The target is a carrier domain-containing protein from the PVC group.

Target sequence: MDENIEQQIKEMIVERLFLKIKPQDMENDKGLIDVYGIDSFNIMEIVVGLEELYGITIKPGEFKLSNFKTVGTIAEFVRSKKK

Starting nanobody, numbered sequentially along its chain: QVQLVESGGGSVQPGGSLRLSCVVSGYTFNLDAVGWFRQVPGKGLEWVSGIYPGSGSTYYADSVKGRFTISQDNAKNTVYLQMNSLKPEDTAMYYCAALWIDPELDLLLWYWGKGTQVTVSS

This is the structural model for those sequences.
Amino acid sequence: MDENIEQQIKEMIVERLFLKIKPQDMENDKGLIDVYGIDSFNIMEIVVGLEELYGITIKPGEFKLSNFKTVGTIAEFVRSKKK
Amino acid sequence: QVQLVESGGGSVQPGGSLRLSCVVSGYTFNLDAVGWFRQVPGKGLEWVSGIYPGSGSTYYADSVKGRFTISQDNAKNTVYLQMNSLKPEDTAMYYCAALWIDPELDLLLWYWGKGTQVTVSS
Repeated sequence: MDENIEQQIKEMIVERLFLKIKPQDMENDKGLIDVYGIDSFNIMEIVVGLEELYGITIKPGEFKLSNFKTVGTIAEFVRSKKK
Repeated sequence: QVQLVESGGGSVQPGGSLRLSCVVSGYTFNLDAVGWFRQVPGKGLEWVSGIYPGSGSTYYADSVKGRFTISQDNAKNTVYLQMNSLKPEDTAMYYCAALWIDPELDLLLWYWGKGTQVTVSS
């Protein structure tokens, strides 16, 4: 399993959402909505980004709202999906 | 089952206009967000515009602000994208996507349409 999944997710989020921070400054356990201000449209951008980045298909209902909470919870989802 | 059907694509000259439609059917939940994305072959998807049906708030990518307008007709379960002042760089396959969120159920659902082609060339 690629141990840099969290960094890849941070890079994707910063790039796709045009955030004004560097990916290395995102923390794995900080809330995407309440700390980084990410909203419903950003959820769709992030899901698309994950599918493209990892070559996976995410069916409706597989990616829970709780998976969207932090970079860490997204990474857990990605690792489970790749296995 | 939920379906999104896009229409309204076609070929136009630079400076022209098109109106895309996205009809959402097969589900009765209130939509949380509906958005338009576009893709040029060989490139990633780019978010174009979105609307929150509940509040009516609208949002646009910088590349389309002032030229594109997203709107809704709840009686027809339809979201529109009015595209004015079209440029060759707007040429892409345009996709509609819908999102439902329910925090109490820890629920996140999304659905995509098949896409409609927009071509802007002389």

All structures and binding outcomes here are computed predictions; none has been measured.

The variant Y52->K/L108->E is predicted to bind far more weakly than the starting design. In the starting nanobody, Y52 in CDR2 hydrogen-bonds to target D39 and rests against S40 and F41, while L108 in CDR3 lies among target I43, F63, K64 and L65. With charges at both positions, no reliable complex emerges. Burying glutamate in a largely nonpolar patch is probably costly, but either substitution could be responsible.

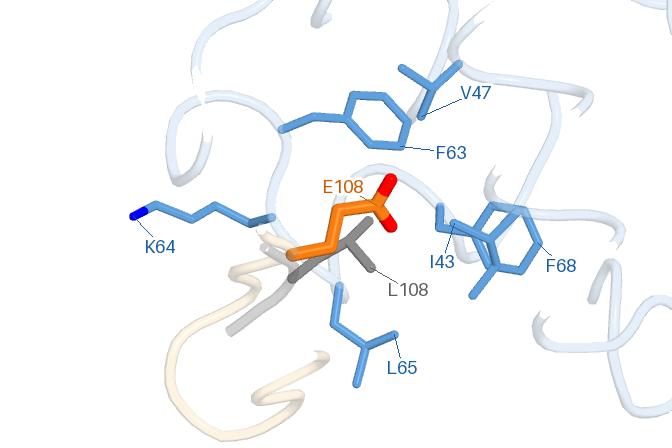
L108->E, overlaid on the earlier pose near target I43, F63, K64 and L65, with the old side chain gray, the new one orange and target residues blue. Dashes in these pictures mark polar contacts in a single prediction; the discussion ignores those that don't recur across predictions.

With P103->Y in CDR3, predicted affinity is much lower. The proline lies against target L65, whereas the tyrosine variant has no well-defined binding mode. Proline restricts the backbone as well as supplying a small nonpolar surface, so a large aromatic replacement may both loosen the loop and crowd the contact.

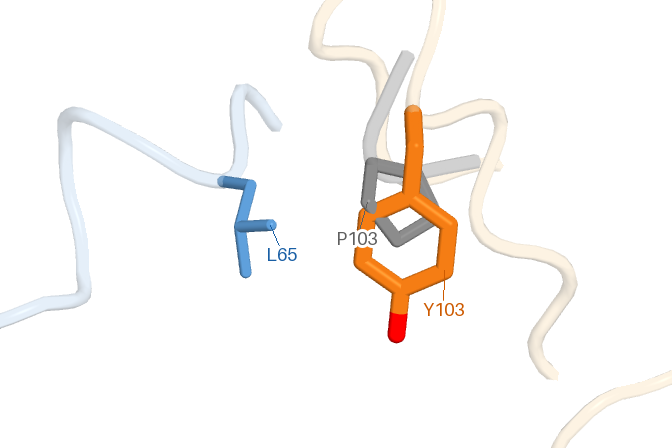
P103->Y beside target L65.

L99->D is predicted to be severely damaging. This CDR3 leucine sits against target S40, I43 and M44, and with aspartate the nanobody can no longer be placed with confidence. A likely reason is that the carboxylate would have to shed water against isoleucine and methionine, which offer it little in return.

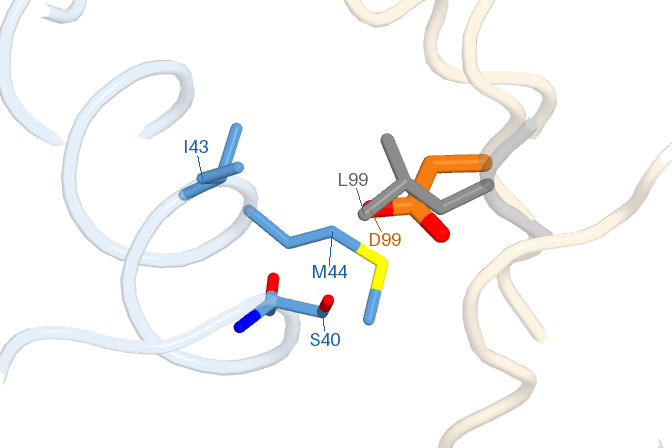
L99->D, overlaid on the earlier pose near target S40, I43 and M44.

The CDR3 pair I101->V/D106->S is far inferior by the score. Binder I101 touches target L65, and D106 hydrogen-bonds to the backbone of target L65 and S66 and to the S66 side chain. The variant yields no dependable pose. Both replacements are shorter and may fall short of their partners, although their effects cannot be separated.

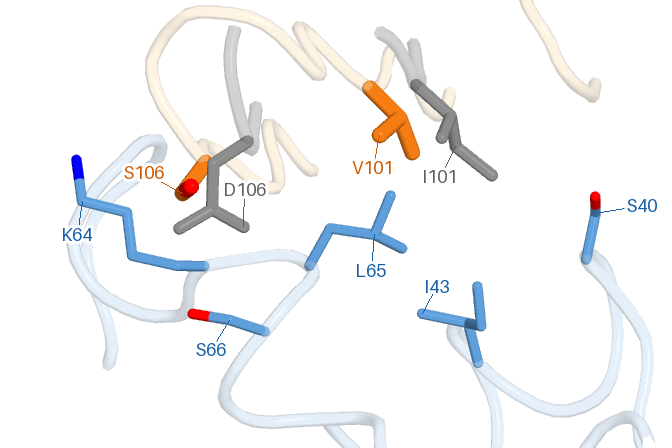
I101->V/D106->S, overlaid on the earlier pose near target I43, K64, L65 and S66.

L107->E, also in CDR3, is predicted to bind more weakly. The leucine only grazes target L65, yet glutamate leaves the placement of the nanobody uncertain. So marginal a contact does not explain the loss; an extra negative charge next to binder D106 may unsettle the loop.

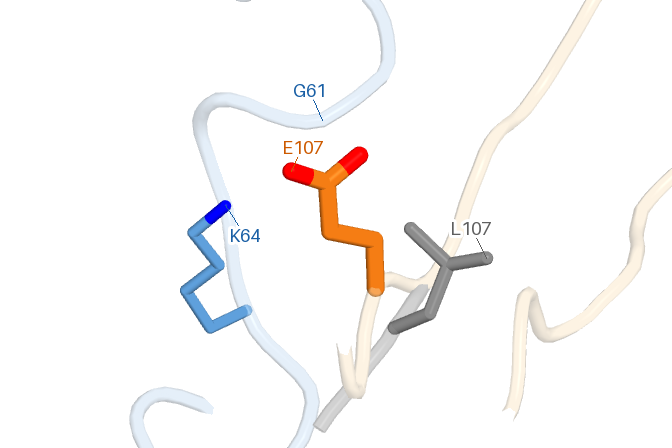
L107->E, overlaid on the earlier pose near target G61 and K64.

For G35->S/L108->I, predicted affinity is higher, and this variant becomes the best design so far. In CDR1, G35 has no persistent contact, while serine just reaches target F41. Binder I108 keeps the leucine's contacts with target I43, F63, K64 and L65, along with its backbone hydrogen bond to G61, and binder W110 gains a contact with target M44. Isoleucine preserves the nonpolar character and may fit a little better, but this comparison cannot assign the gain to either substitution.

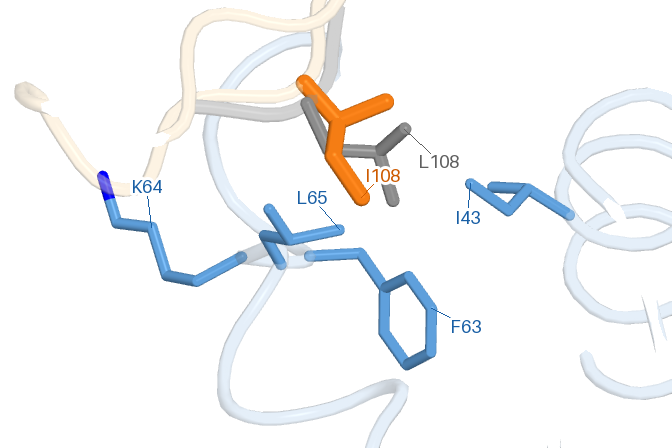
L108->I among target I43, F63, K64 and L65.

Added to that design, D106->S/L109->R is predicted to bind much more weakly. Binder D106 lies against target K64 and S66 and makes its hydrogen bonds to L65 and S66, while its CDR3 neighbor L109 covers target P60. No convincing complex forms with the new pair. Serine at 106 has now appeared in two heavily penalized variants, which casts suspicion on it, though arginine may also be a poor partner for the proline ring.

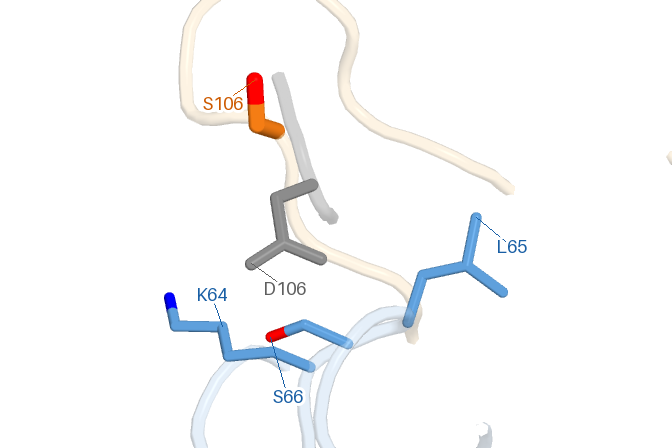
D106->S, overlaid on the earlier pose near target K64, L65 and S66.

Y59->S in CDR2 is predicted to be advantageous and is carried forward. The tyrosine leans on target F41, whereas serine makes no lasting contact with the target in this model. The contacts therefore do not explain the improvement. One possibility is that F41, also approached by binder A33, W47 and Y52, is better accommodated with one less bulky neighbor.

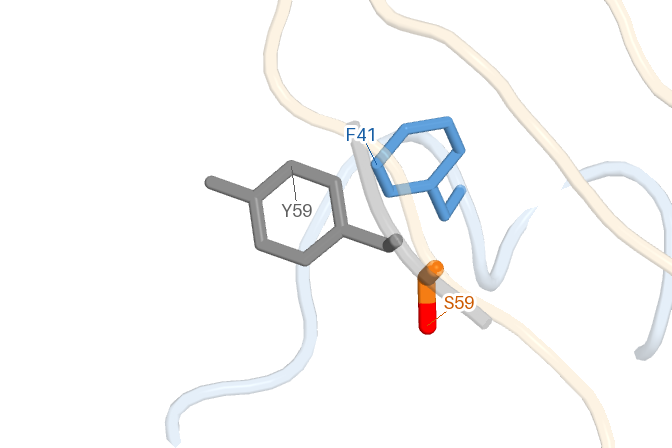
Y59->S beside target F41.

L99->K/D106->E scores as far inferior to the best design so far. It replaces the binder leucine that meets target I43 and M44 and the aspartate that bonds to L65 and S66, and the resulting pose is unreliable. Lysine brings a charge to a nonpolar surface, while glutamate keeps the acid but extends it by one carbon. Either could be disruptive, so the pair does not show whether glutamate alone would serve.

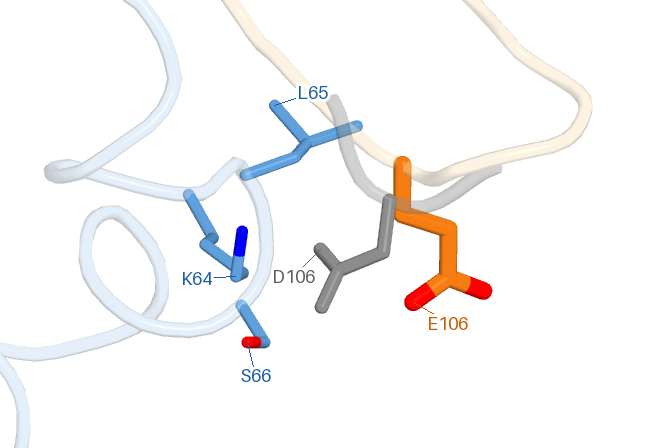
D106->E, overlaid on the earlier pose near target K64, L65 and S66.

Predicted affinity is also much lower with D106->K alone. The aspartate's hydrogen bonds to target L65 and S66 give way to a complex with no settled geometry. A carboxylate is well suited to accepting bonds from backbone NH groups and a serine hydroxyl. Lysine cannot take that role, and its positive charge may also be unwelcome near target K64.

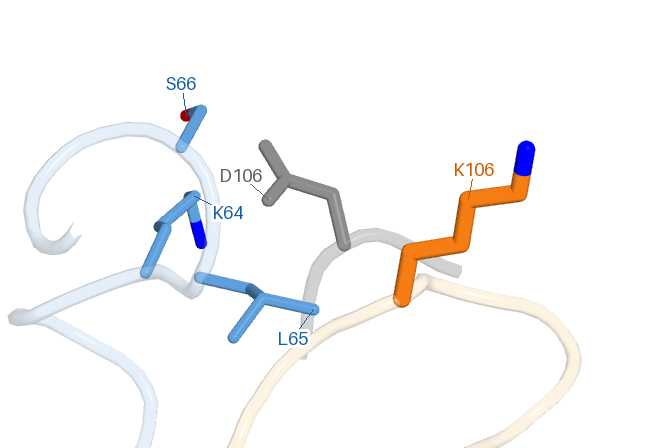
D106->K, overlaid on the earlier pose near target K64, L65 and S66.

D106->T is predicted to bind more weakly, although the penalty is smaller than with lysine. Threonine only brushes target K64 and L65, and the aspartate's hydrogen bonds disappear. Elsewhere, binder Y52, I108 and Y111 gain contacts with target S40, F68 and P60, respectively, while I101, P103 and W110 lose theirs with I43, L65 and P60. This reshuffling suggests that D106 helps position the whole loop, a job that a neutral hydroxyl does less well.

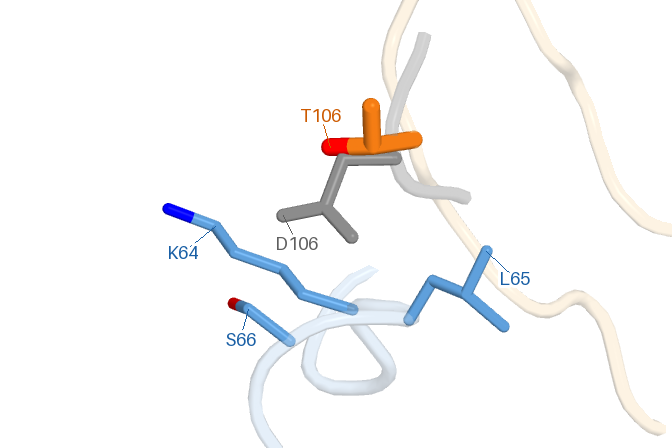
D106->T beside target K64, L65 and S66.

W110->L in CDR3 is predicted to bind far more tightly and becomes the best design so far. Tryptophan spreads across target M44, V47, I58, K59, P60 and F63; leucine keeps only M44 and V47. Meanwhile, binder S35 meets target M44, and Y52 settles against S40 and hydrogen-bonds to its backbone, although I101 loses I43 and W112 loses M44. The smaller nonpolar side chain may let the nanobody sit more comfortably against the target helix. Touching more residues need not mean fitting better.

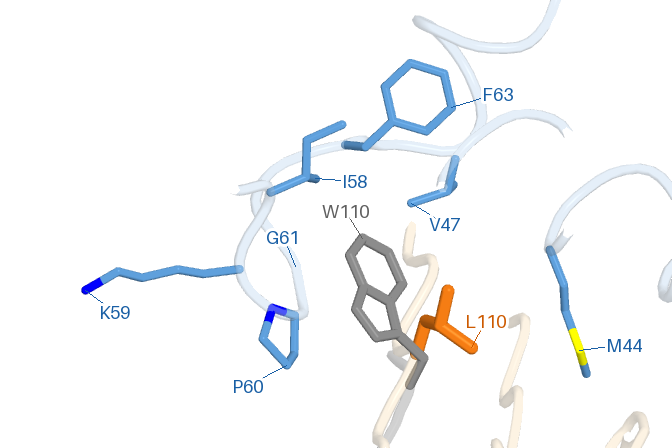
W110->L with target M44, V47, I58, K59, P60, G61 and F63.

L107->T is predicted to be tolerated, with essentially no change, so leucine is retained. Both side chains make only glancing contact with target L65, and binder framework residue F37 picks up a contact with target E45. Since a small polar residue is acceptable here, the earlier penalty for glutamate more plausibly reflects its charge or length than the loss of leucine.

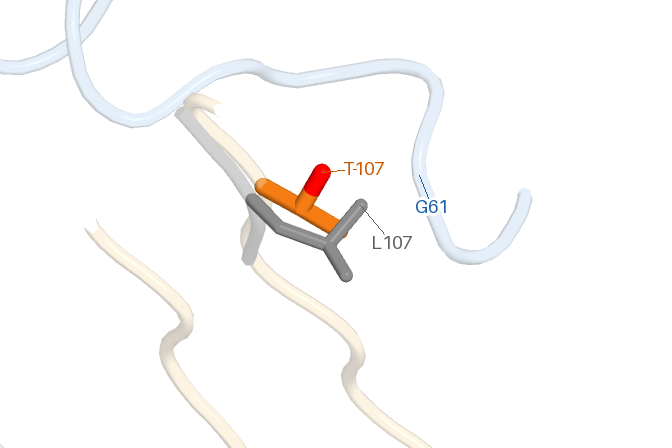
L107->T near target G61.

The reversion S35->G leaves predicted affinity about the same, and serine stays. Binder S35 rests against target M44, which glycine scarcely reaches; L99 also loses its contact with M44, while F37 gains one with E45. Serine thus appears dispensable in this setting. That points to L108->I as the likelier source of the earlier joint gain, though other positions have changed since.

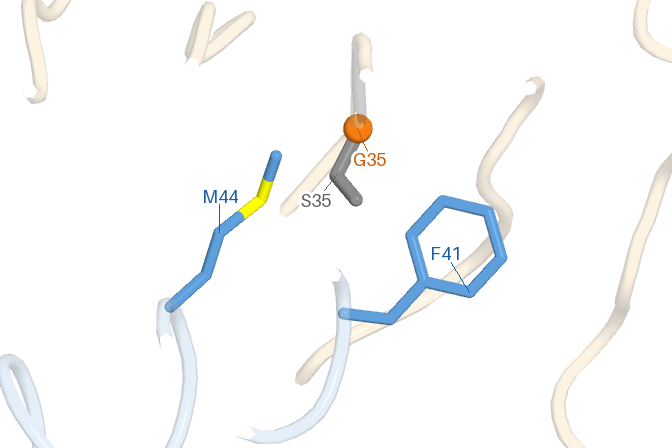
S35->G near target F41 and M44.

L99->H is predicted to be strongly damaging. Histidine keeps the leucine's contacts with target S40 and M44 but loses I43, and binder I108 loses its contact with target F63. A flat, polar ring seems unable to fill this site as leucine does. Together with the aspartate and lysine variants, this suggests a need for an aliphatic side chain at position 99.

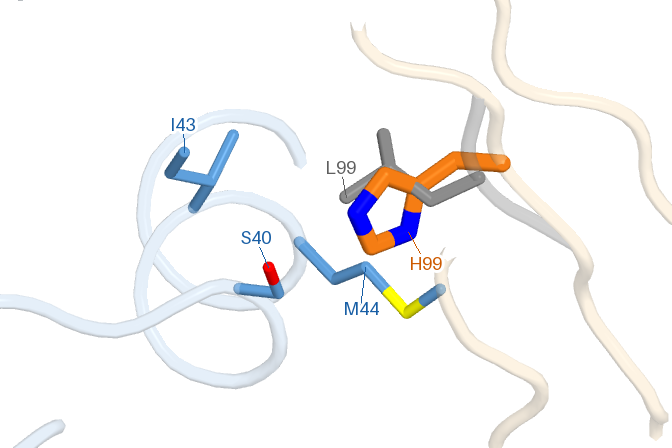
L99->H beside target S40, I43 and M44.

G50->A in CDR2 is predicted to bind much more weakly. The glycine makes only faint contact with target F41, yet adding a methyl group leaves no trustworthy pose. Glycine may be valuable for the room it leaves the phenylalanine ring, or for a backbone shape that alanine disfavors.

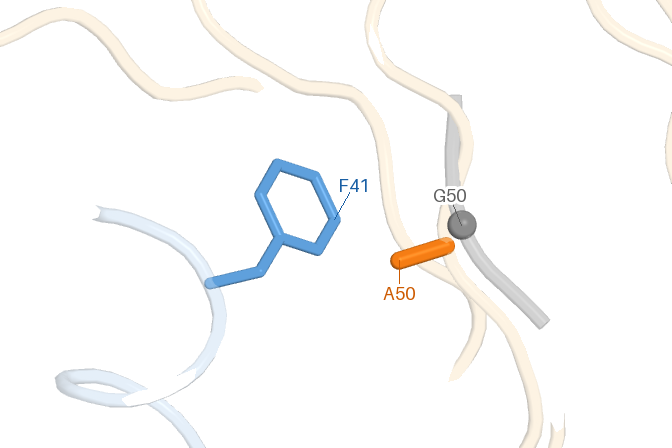
G50->A beside target F41.

The best design overall carries G35->S/Y59->S/L108->I/W110->L and is predicted to bind far more tightly than the starting nanobody, with a confidently modelled interface.

Its sequence is: QVQLVESGGGSVQPGGSLRLSCVVSGYTFNLDAVSWFRQVPGKGLEWVSGIYPGSGSTSYADSVKGRFTISQDNAKNTVYLQMNSLKPEDTAMYYCAALWIDPELDLILLYWGKGTQVTVSS

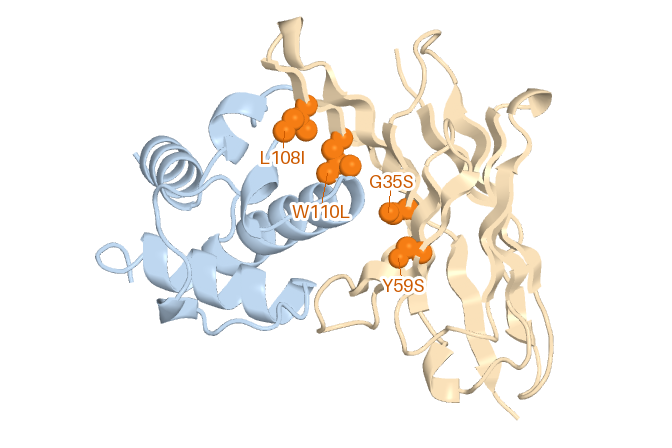
The whole final complex, with the target pale blue, the binder pale orange and the side chains that differ from the start as orange spheres.

The predictions favor a binder that covers the target's nonpolar helical surface with moderately sized aliphatic side chains. Leucine at binder position 99 meets target I43 and M44, leucine at 110 meets M44 and V47, and isoleucine at 108 lies among I43, F63, K64 and L65 while its backbone bonds to G61. Binder I101 and P103 cover target L65, and L109 and Y111 cover P60. The favored polar anchor is aspartate at 106, hydrogen-bonded to target L65 and S66; no variant that replaces it does as well.

Around target F41, the models favor leaving room: glycine at binder position 50 and serine at 59, which does touch F41 in the final complex, alongside A33 and the aromatic W47 and Y52. Framework residues F37, L45 and W112 contact target V48, and the L45 backbone bonds to target R16 and E52, although these binder positions were never varied. Position 35 accepts glycine or serine, and 107 accepts leucine or threonine. The predictions argue against charged or polar residues at 99, loss of the aspartate at 106, glutamate at 107, and added bulk at 50, 59, 103 or 110.